Client: The target is an L,D-transpeptidase family protein from Neisseriaceae: MHSGKTLWITLISLSLCAQAFGADPRKRKAVVDTKKAELCLEERCYPVLVGKDTPKGTFDLNIVKTDRRGYGGDVMSFKEDAKYLYAIHRVWTLKPEERRLERIASPNAADRYITHGCINVTDDVYEKLKSYFVVEIR

The starting nanobody, numbered sequentially like the target, is: EVQLQASGGGLVQPGGSLRLSCAASGITDSGFRMSWYRQAPGKQREVVATILVLGGTKYQDSVEGRFTISRDMAKNTVYLQMNSLKPEDTAVYFCNAKDALFEGEEYWGQGTQVTVSS

A model of the two together, with the target as the first chain:
Amino acid sequence: MHSGKTLWITLISLSLCAQAFGADPRKRKAVVDTKKAELCLEERCYPVLVGKDTPKGTFDLNIVKTDRRGYGGDVMSFKEDAKYLYAIHRVWTLKPEERRLERIASPNAADRYITHGCINVTDDVYEKLKSYFVVEIR
Amino acid sequence: EVQLQASGGGLVQPGGSLRLSCAASGITDSGFRMSWYRQAPGKQREVVATILVLGGTKYQDSVEGRFTISRDMAKNTVYLQMNSLKPEDTAVYFCNAKDALFEGEEYWGQGTQVTVSS
């Protein structure tokens, strides 16, 4: 009994290519708690600067390059409305009188409420965030 | 210094098409919201189309479906494709850049005349 299954060749190739390309279905996300003024990556949380108008929700992060001084060359944008582009960015340095570097080091969340809605992070947290593509802001 | 140079205006018959270009210099990033405005004689300047930093677009009701705003980041240029032109579209067209990250920085190009007449 010889089966003519020489025909069973084909077709395996399509399904495998789709699987090999897929992004992680859970997508790594950063979580911001605006009440605590913290950003958590996995099990570690870091102090951040936020504001009362920091948007809440879940957003994709998009890198936007900028030559504007005080931002360090790029920002991670997550929302845009009629007035503003909201982003996670390095501690903004162009208004030294706001003492943002001192504020982000404060253990008191009330001292970290200073922005008009953007989220400031330390430089090392910003570098860690490059591996994350979604932010959930509570 | 930011400079915006609008071009591509001209005289066209009703139903015709034009493509306006706005070349930006001194803007080397994508942090600007870009718009086209127009001003007809004796009227106030009005927004026609806007492209947001993250790619969203908005149009004045009277041009929706006929005009398309687009952006070429590599050339730092914004376009307005204007199709099915009507005499009511006759105006000087201006491009505008507004810094989405900073309060209030706004730049205007010089206008380019669009005339739609039979």
């Amino acid at each position: 009994m010889h089966s003519g299954k020489t025909l069973w060749i084909t077709l395996i190739s399509l399904s495998l290519c789709a699987q090999a390309f897929g992004a992680d279905p859970r997508k790594r996300k950063a979580v911001v708690d605006t009440k605590k003024a913290e950003l958590c990556l996995e099990e570690r949380c870091y102090p951040v600067l936020v504001g009362k108008d920091t948007p809440k929700g879940t957003f994709d992060l998009n890198i936007v390059k900028t030559d504007r001084r005080g931002y360090g060359g790029d920002v991670m944008s997550f929302k845009e409305d009629a007035k503003y582009l909201y982003a996670i960015h390095r501690v903004w340095t162009l208004k030294p009188e706001e003492r943002r570097l001192e504020r982000i080091a404060s253990p008191n969340a009330a001292d970290r409420y200073i922005t008009h809605g953007c989220i400031n992070v330390t430089d090392d947290v910003y570098e860690k965030l490059k591996s994350y593509f979604v932010v959930e802001i509570r | 210094e930011v400079q915006l140079q609008a071009s591509g205006g001209g005289l066209v018959q009703p139903g015709g098409s034009l493509r306006l270009s706005c070349a930006a210099s001194g803007i080397t990033d994508s942090g600007f919201r870009m718009s086209w405005y127009r001003q007809a004689p004796g009227k106030q300047r009005e927004v026609v189309a806007t492209i947001l930093v993250l790619g969203g677009t908005k149009y004045q009701d009277s041009v929706e479906g006929r005009f398309t705003i687009s952006r070429d980041m590599a050339k730092n240029t914004v376009y307005l494709q204007m199709n099915s032109l009507k005499p009511e579209d006759t105006a000087v067209y201006f491009c505008n850049a507004k810094d989405a990250l900073f309060e209030g920085e706004e730049y205007w190009g010089q206008g380019t005349q669009v005339t739609v007449s039979s």

Consultant: All structures and outcomes here come from prediction, with no binding measured.

Client: What does S30D+F102H do?

Consultant: Binder Ser30, in CDR1, only grazes target Val64 and Lys65, while Phe102, in CDR3, rests against Arg68, Tyr71 and Trp92. Predicted affinity rises sharply, making this mutant the working design. Asp30 lies along Lys65 with a hydrogen bond between their backbones, His102 keeps Trp92, and binder Glu105 gains a salt bridge to Arg68. Better CDR1 anchoring may explain the gain, though the replacements are not separated.

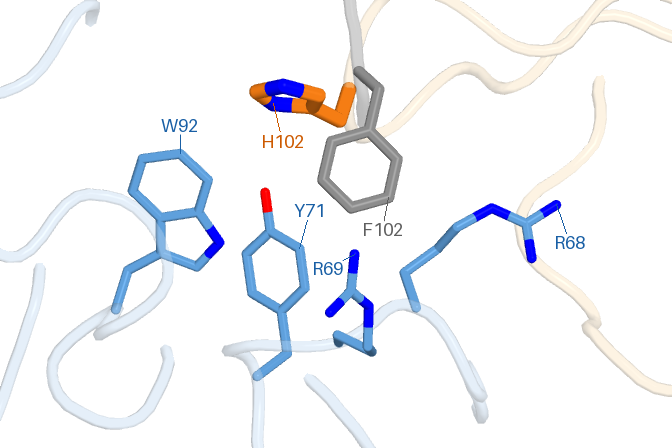
F102H near target Arg68, Tyr71 and Trp92, with the old side chain gray, the new one orange and target residues blue. Throughout, dashed lines are the polar contacts of just the one model drawn; the text follows the consensus of the predictions, so the two can differ.

Client: And D29Y+V53K on top of that?

Consultant: Binder Asp29 hydrogen-bonds to target Thr66 and the Asp67 backbone. Val53, in CDR2, nestles among Val64, Glu80 and Leu85. The pair is predicted to be very damaging, and the mutant cannot be placed reliably. Losing a small polar anchor or pushing a charge against hydrophobic residues could each be responsible.

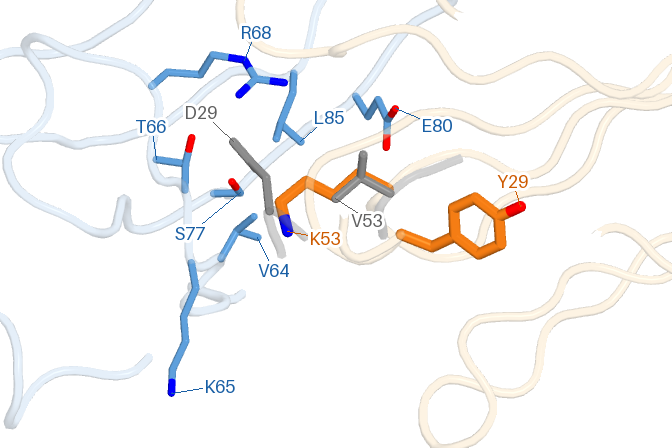
D29Y+V53K laid onto the earlier pose, near target Val64, Thr66, Glu80 and Leu85.

Client: What about D29N+A100E?

Consultant: Besides making its hydrogen bonds, binder Asp29 sits near the like charge of target Asp67. Ala100, in CDR3, bonds backbone to backbone with target Leu85. This mutant ranks far lower, with no dependable binding geometry. Asparagine would remove one repulsion, but glutamate may introduce another near target Glu80.

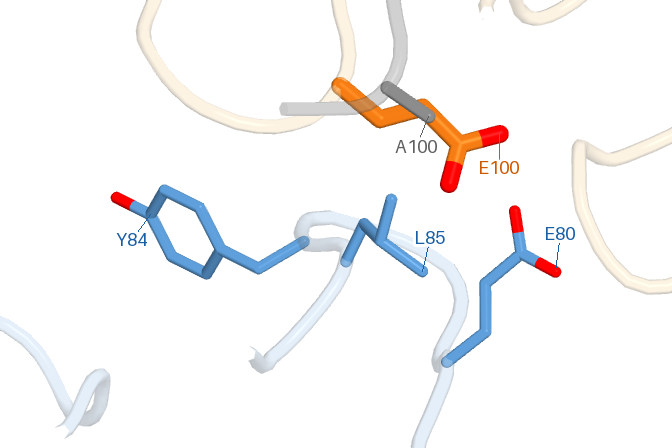
A100E with target Glu80, Tyr84 and Leu85.

Client: How does D99N+E105D fare?

Consultant: Both of these CDR3 residues form salt bridges with target Arg68. The mutant ranks higher and becomes the working design. Asn99 and Asp105 only brush Arg68, while binder Leu101 trades Tyr71 for Leu85 and His102 leaves Trp92. The contacts do not readily explain the gain, but those salt bridges appear dispensable.

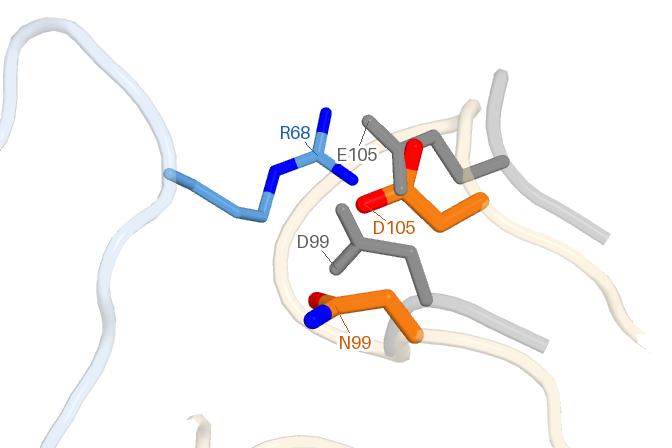
D99N+E105D beside target Arg68.

Client: What happens with L54F+N99L?

Consultant: Binder Leu54, in CDR2, lies across target Asn62, Ser77, Lys79, Glu80 and Leu85, and Asn99 skims Arg68. Predicted affinity falls steeply. Leu99 leans on Arg68, but Phe54 loses Lys79 and neighbouring Val53 loses Val64. The ring may unseat CDR2, although either replacement could be at fault.

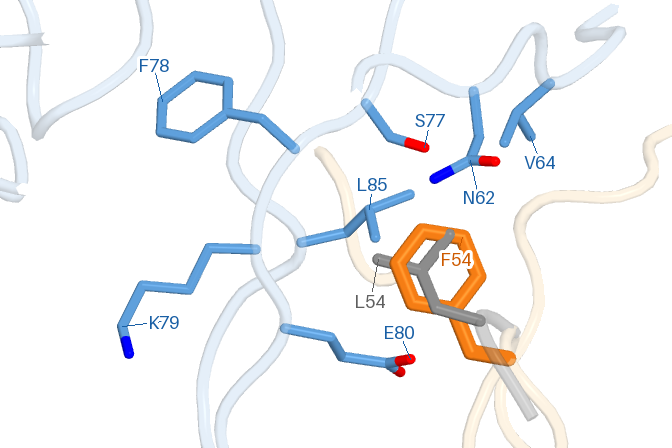
L54F among target Asn62, Ser77, Lys79, Glu80 and Leu85.

Client: And D30W?

Consultant: Binder Asp30 rests against target Lys65 and bonds to its backbone. Tryptophan is predicted to be strongly deleterious. The backbone bond survives, but the packing against Lys65 goes. A small acidic side chain probably suits this lysine's surroundings better than a bulky, uncharged ring.

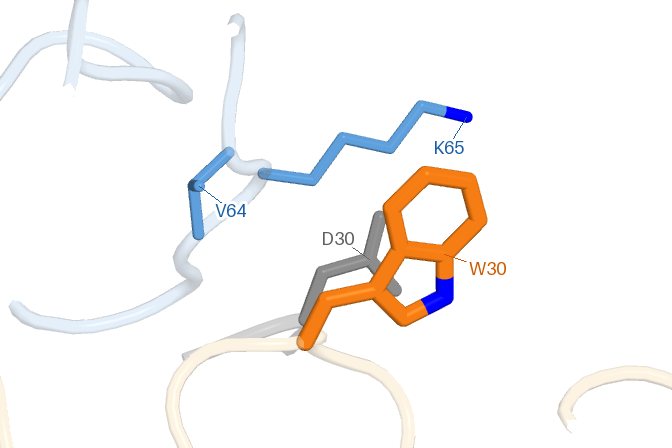
D30W beside target Val64 and Lys65.

Client: What does V53L change?

Consultant: Binder Val53 touches target Val64, Glu80 and Leu85, and its backbone bonds to Glu80. The mutant ranks lower. Leu53 loses Val64, and binder Ala100 loses its backbone bond to Leu85, despite new contacts from Asp29 to Arg68 and Leu101 to Tyr71. The site seems sized for valine, so an extra carbon may displace nearby loops.

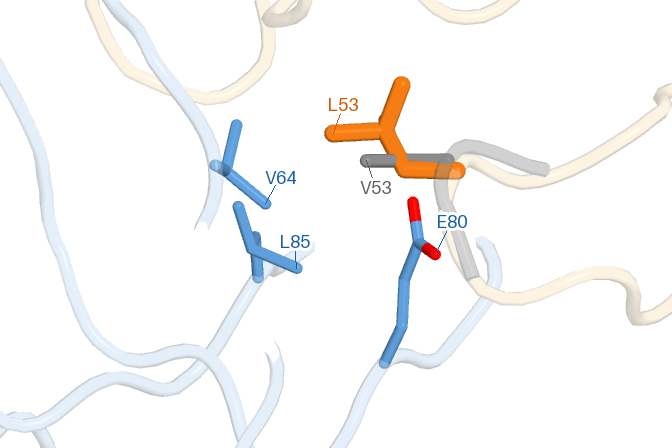
V53L with target Val64, Glu80 and Leu85.

Client: What about H102F, restoring the starting residue?

Consultant: Binder His102 by now has only glancing contact with target Arg68 and Tyr71. The replacement is predicted to be beneficial and joins the working design. Phe102 settles against Tyr84, Trp92 and His116, its backbone bonds to Arg68, and binder Glu103 gains a salt bridge to Lys95. The more hydrophobic ring likely suits this aromatic patch, which also suggests Asp30 drove the first mutant's gain.

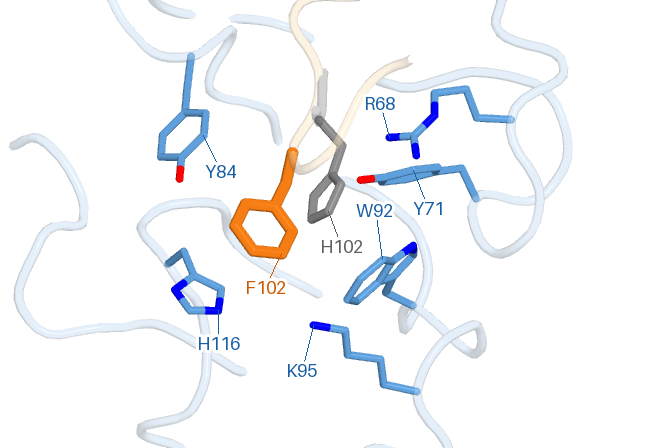
H102F among target Arg68, Tyr84, Trp92 and His116.

Client: How about L101P+E103R?

Consultant: In CDR3, Leu101 sits among target Thr66, Arg68, Tyr71, Val75 and Leu85, while Glu103 pairs with Lys95 and bonds to Arg68 through its backbone. The combination is predicted to be very harmful. Pro101 holds no lasting contact, Arg103 faces the like charge of Arg68, and binder Ala100 and Phe102 lose Leu85 backbone bonding and Trp92 packing, respectively. Proline's constrained backbone and the charge reversal may both contribute.

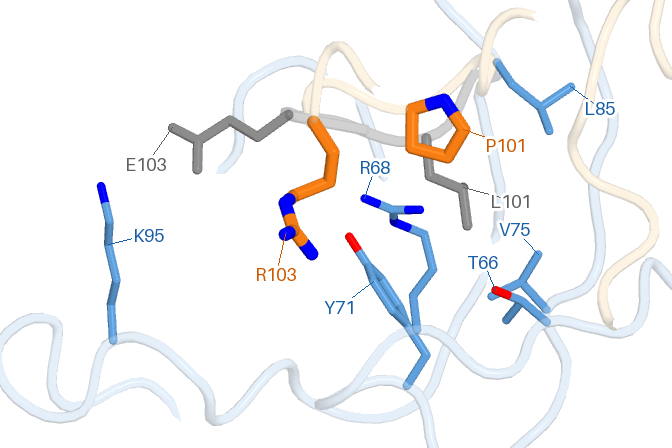
L101P+E103R near target Arg68, Tyr71, Val75, Leu85 and Lys95.

Client: And A100Y?

Consultant: Binder Ala100 tucks against target Leu85, with their backbones hydrogen-bonded. The mutant ranks much lower. Tyr100 keeps the bond but gives up the Leu85 packing, reaching Ala82, Lys83 and Tyr84 instead. A methyl group probably allows a close fit that those added contacts cannot replace.

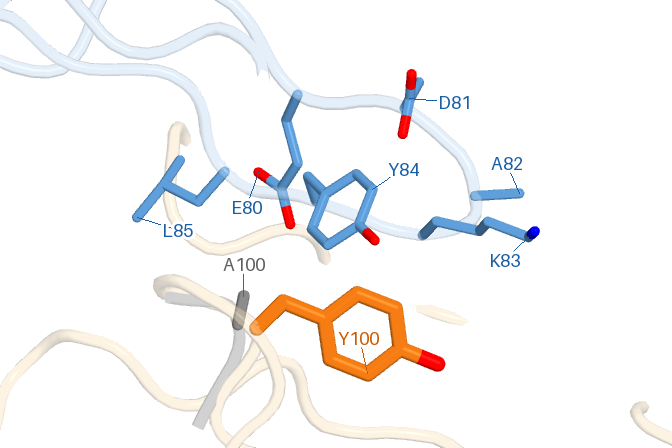
A100Y near target Ala82, Lys83, Tyr84 and Leu85.

Client: What does D29L do?

Consultant: Binder Asp29 hydrogen-bonds to target Thr66 and the Asp67 backbone, close to Asp67's negative charge. Predicted affinity falls a long way. Leu29 finds no stable contact, and its neighbours Thr28 and Asp30 lose their bonds to Asp67 and Lys65. Leucine's side chain cannot hydrogen-bond, so the aspartate seems to secure this whole stretch of CDR1.

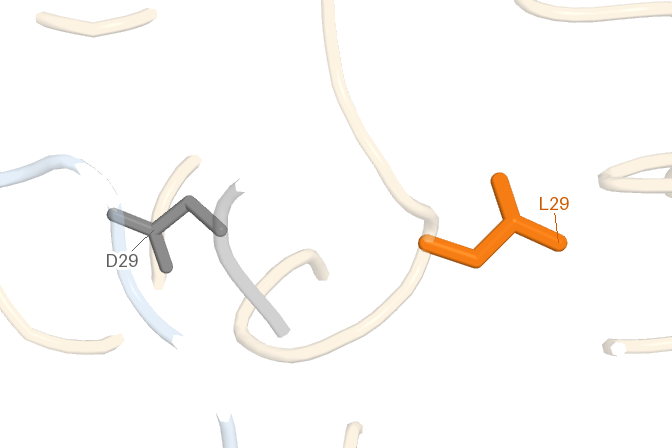
D29L with the old binder laid onto the new pose, where no target residue is close enough to draw.

Client: What about D30S+A100E?

Consultant: Binder Asp30 lies against target Lys65 and Ala100 against Leu85, each with a backbone bond. Together the replacements are predicted to be highly damaging. Both bonds persist, but Ser30 swaps packing for another hydrogen bond to the Lys65 backbone. Glu100 crowds the like charge of target Glu80, which loses its salt bridge with binder Arg33. Repulsion is a plausible cause, though losing Asp30 may also matter.

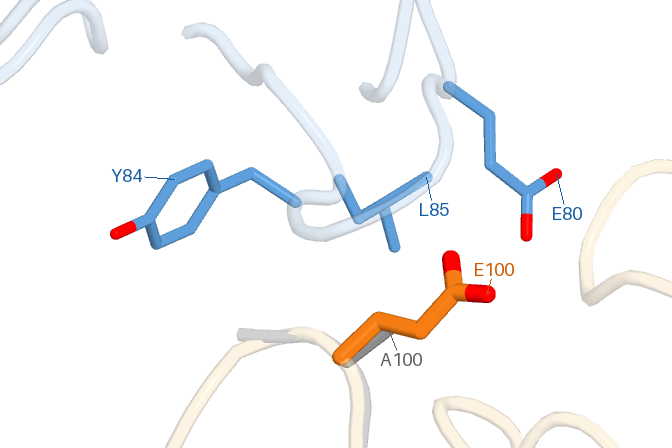
A100E beside target Glu80, Tyr84 and Leu85.

Client: How does L52T fare?

Consultant: Binder Leu52, in CDR2, leans on target Glu80. This mutant ranks far lower. Thr52 keeps that contact and adds a hydrogen bond, while binder Arg33 stops packing against Glu80. The contacts hardly explain so large a drop, though leucine's bulk may help hold Arg33 and Glu80 together.

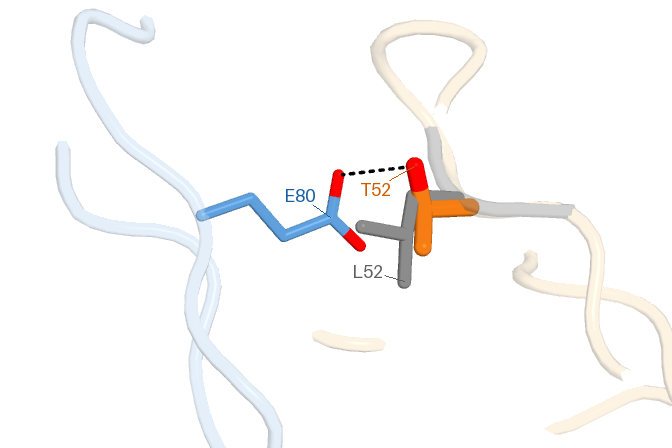
L52T next to target Glu80.

Client: And V53E?

Consultant: Binder Val53 fills the space between target Val64, Glu80 and Leu85. Glutamate is predicted to be severely deleterious, leaving the nanobody's position uncertain. It would presumably bury a negative charge against hydrophobic side chains, right beside another acid.

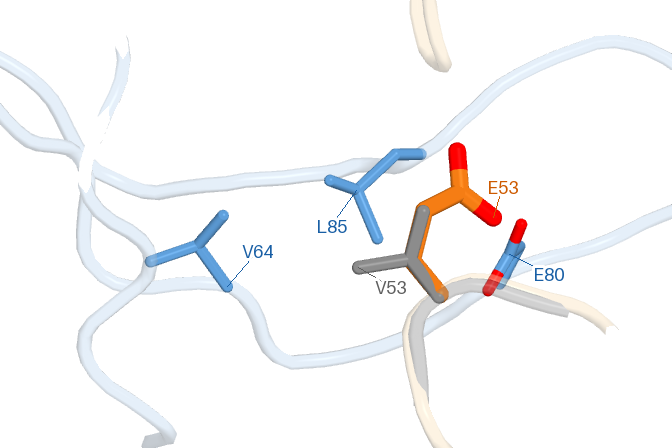
V53E laid onto the earlier pose, with target Val64, Glu80 and Leu85.

Client: What happens with L101F?

Consultant: Binder Leu101 is cradled by target Thr66, Arg68, Tyr71, Val75 and Leu85. Predicted affinity falls heavily. Phe101 keeps Val75 and Leu85 and reaches Cys118, but loses Thr66, Arg68 and Tyr71. Binder Phe102 and Asp105 gain contacts with Arg68, while Asp29, Asn99 and Ala100 each shed some of their hold. The pocket seems to need leucine's shape as well as its hydrophobicity.

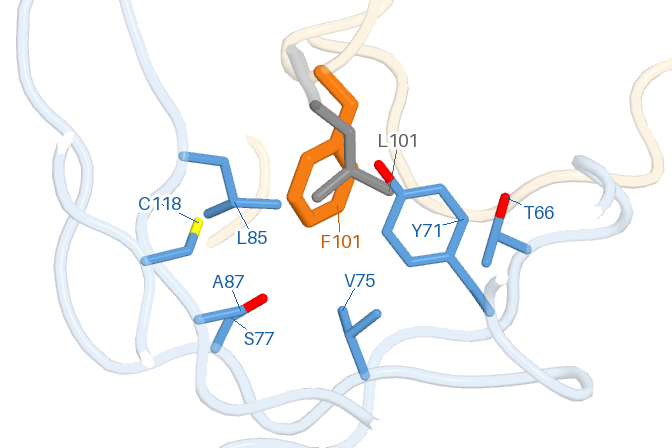
L101F among target Thr66, Tyr71, Val75, Leu85 and Cys118.

Client: What about D30W+L101W?

Consultant: Binder Asp30 holds target Lys65, and Leu101 occupies the pocket around Val75 and Leu85. The mutant ranks much lower and has no trustworthy placement. Trp30 is already predicted to be harmful alone, so the part played by Trp101 is unclear, but a ring larger than phenylalanine's is unlikely to fit.

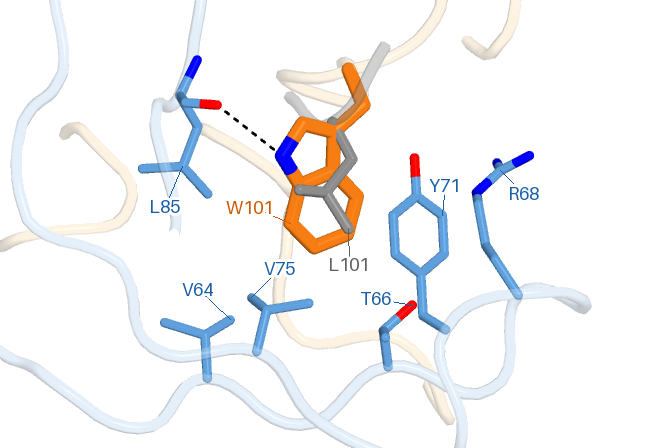
L101W near target Thr66, Arg68, Tyr71, Val75 and Leu85.

Client: And D30E+E103Q?

Consultant: Binder Asp30 touches target Lys65, while Glu103 engages Arg68 and Lys95. The pair is predicted to be harmful. Glu30 preserves the Lys65 contacts and adds a hydrogen bond. Gln103 loses the Lys95 salt bridge and turns to Lys83 and Tyr84, and binder Phe102 lets go of Arg68 and Trp92. That points toward the lost charge at 103, without isolating it.

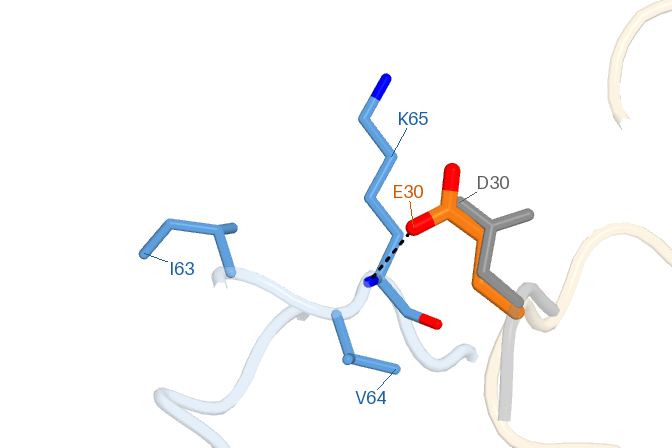
D30E beside target Ile63, Val64 and Lys65.

Client: What does V53F do?

Consultant: Binder Val53 fits against target Val64, Glu80 and Leu85. The mutant ranks far lower. Phe53 retains Val64, Leu85 and the backbone bond to Glu80, but no longer presses against Glu80. Binder Leu101 also loses Thr66 and Arg68, so the ring probably disturbs the seating of CDR3.

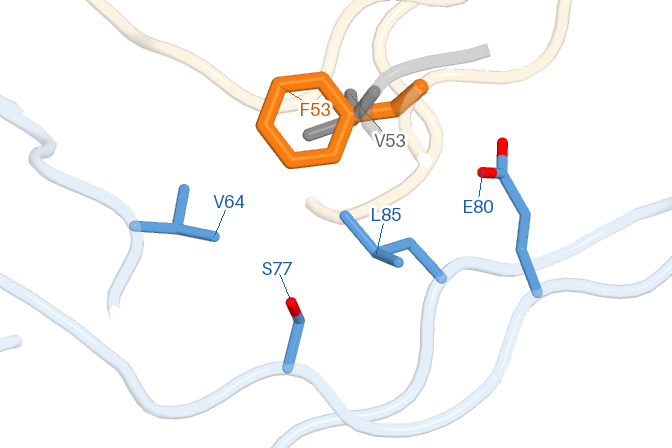
V53F among target Val64, Ser77, Glu80 and Leu85.

Client: Which design comes out best?

Consultant: The working design carrying S30D+D99N+E105D, with Phe102 restored. It ranks far higher than the start, and its predicted interface is confident.

Its sequence is: EVQLQASGGGLVQPGGSLRLSCAASGITDDGFRMSWYRQAPGKQREVVATILVLGGTKYQDSVEGRFTISRDMAKNTVYLQMNSLKPEDTAVYFCNAKNALFEGDEYWGQGTQVTVSS

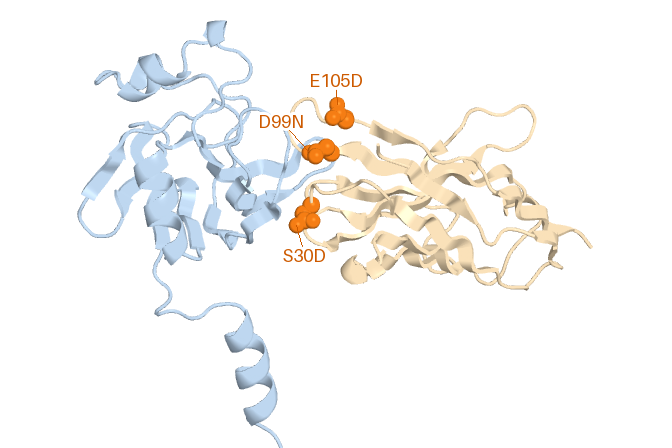
The final complex, with the target pale blue, the binder pale orange and side chains that differ from the start as orange spheres.

Client: So what does this target want from a binder?

Consultant: The predictions favor closely fitted hydrophobic side chains flanked by polar anchors. In CDR1, they favor Thr28, Asp29 and Asp30 along the target loop and strand edge from Lys65 to Asp67, with Arg33 pairing with Glu80. In CDR2, they favor Leu52, a compact Val53 and probably Leu54, gathered around target Glu80, Val64 and Leu85.

In CDR3, they favor a small Ala100 bonded to the Leu85 backbone, Leu101 in the pocket by Val75, and Phe102 against Tyr84, Trp92 and His116. An acid at 103 probably helps by reaching Lys95, whereas salt bridges from 99 and 105 to Arg68 seem unnecessary.

They disfavor bulky rings at binder positions 30, 53, 100 and 101, a hydrophobic residue at 29, threonine at 52, and added negative charge near target Glu80. New contacts rarely compensate for disturbing the fit of neighbouring loops.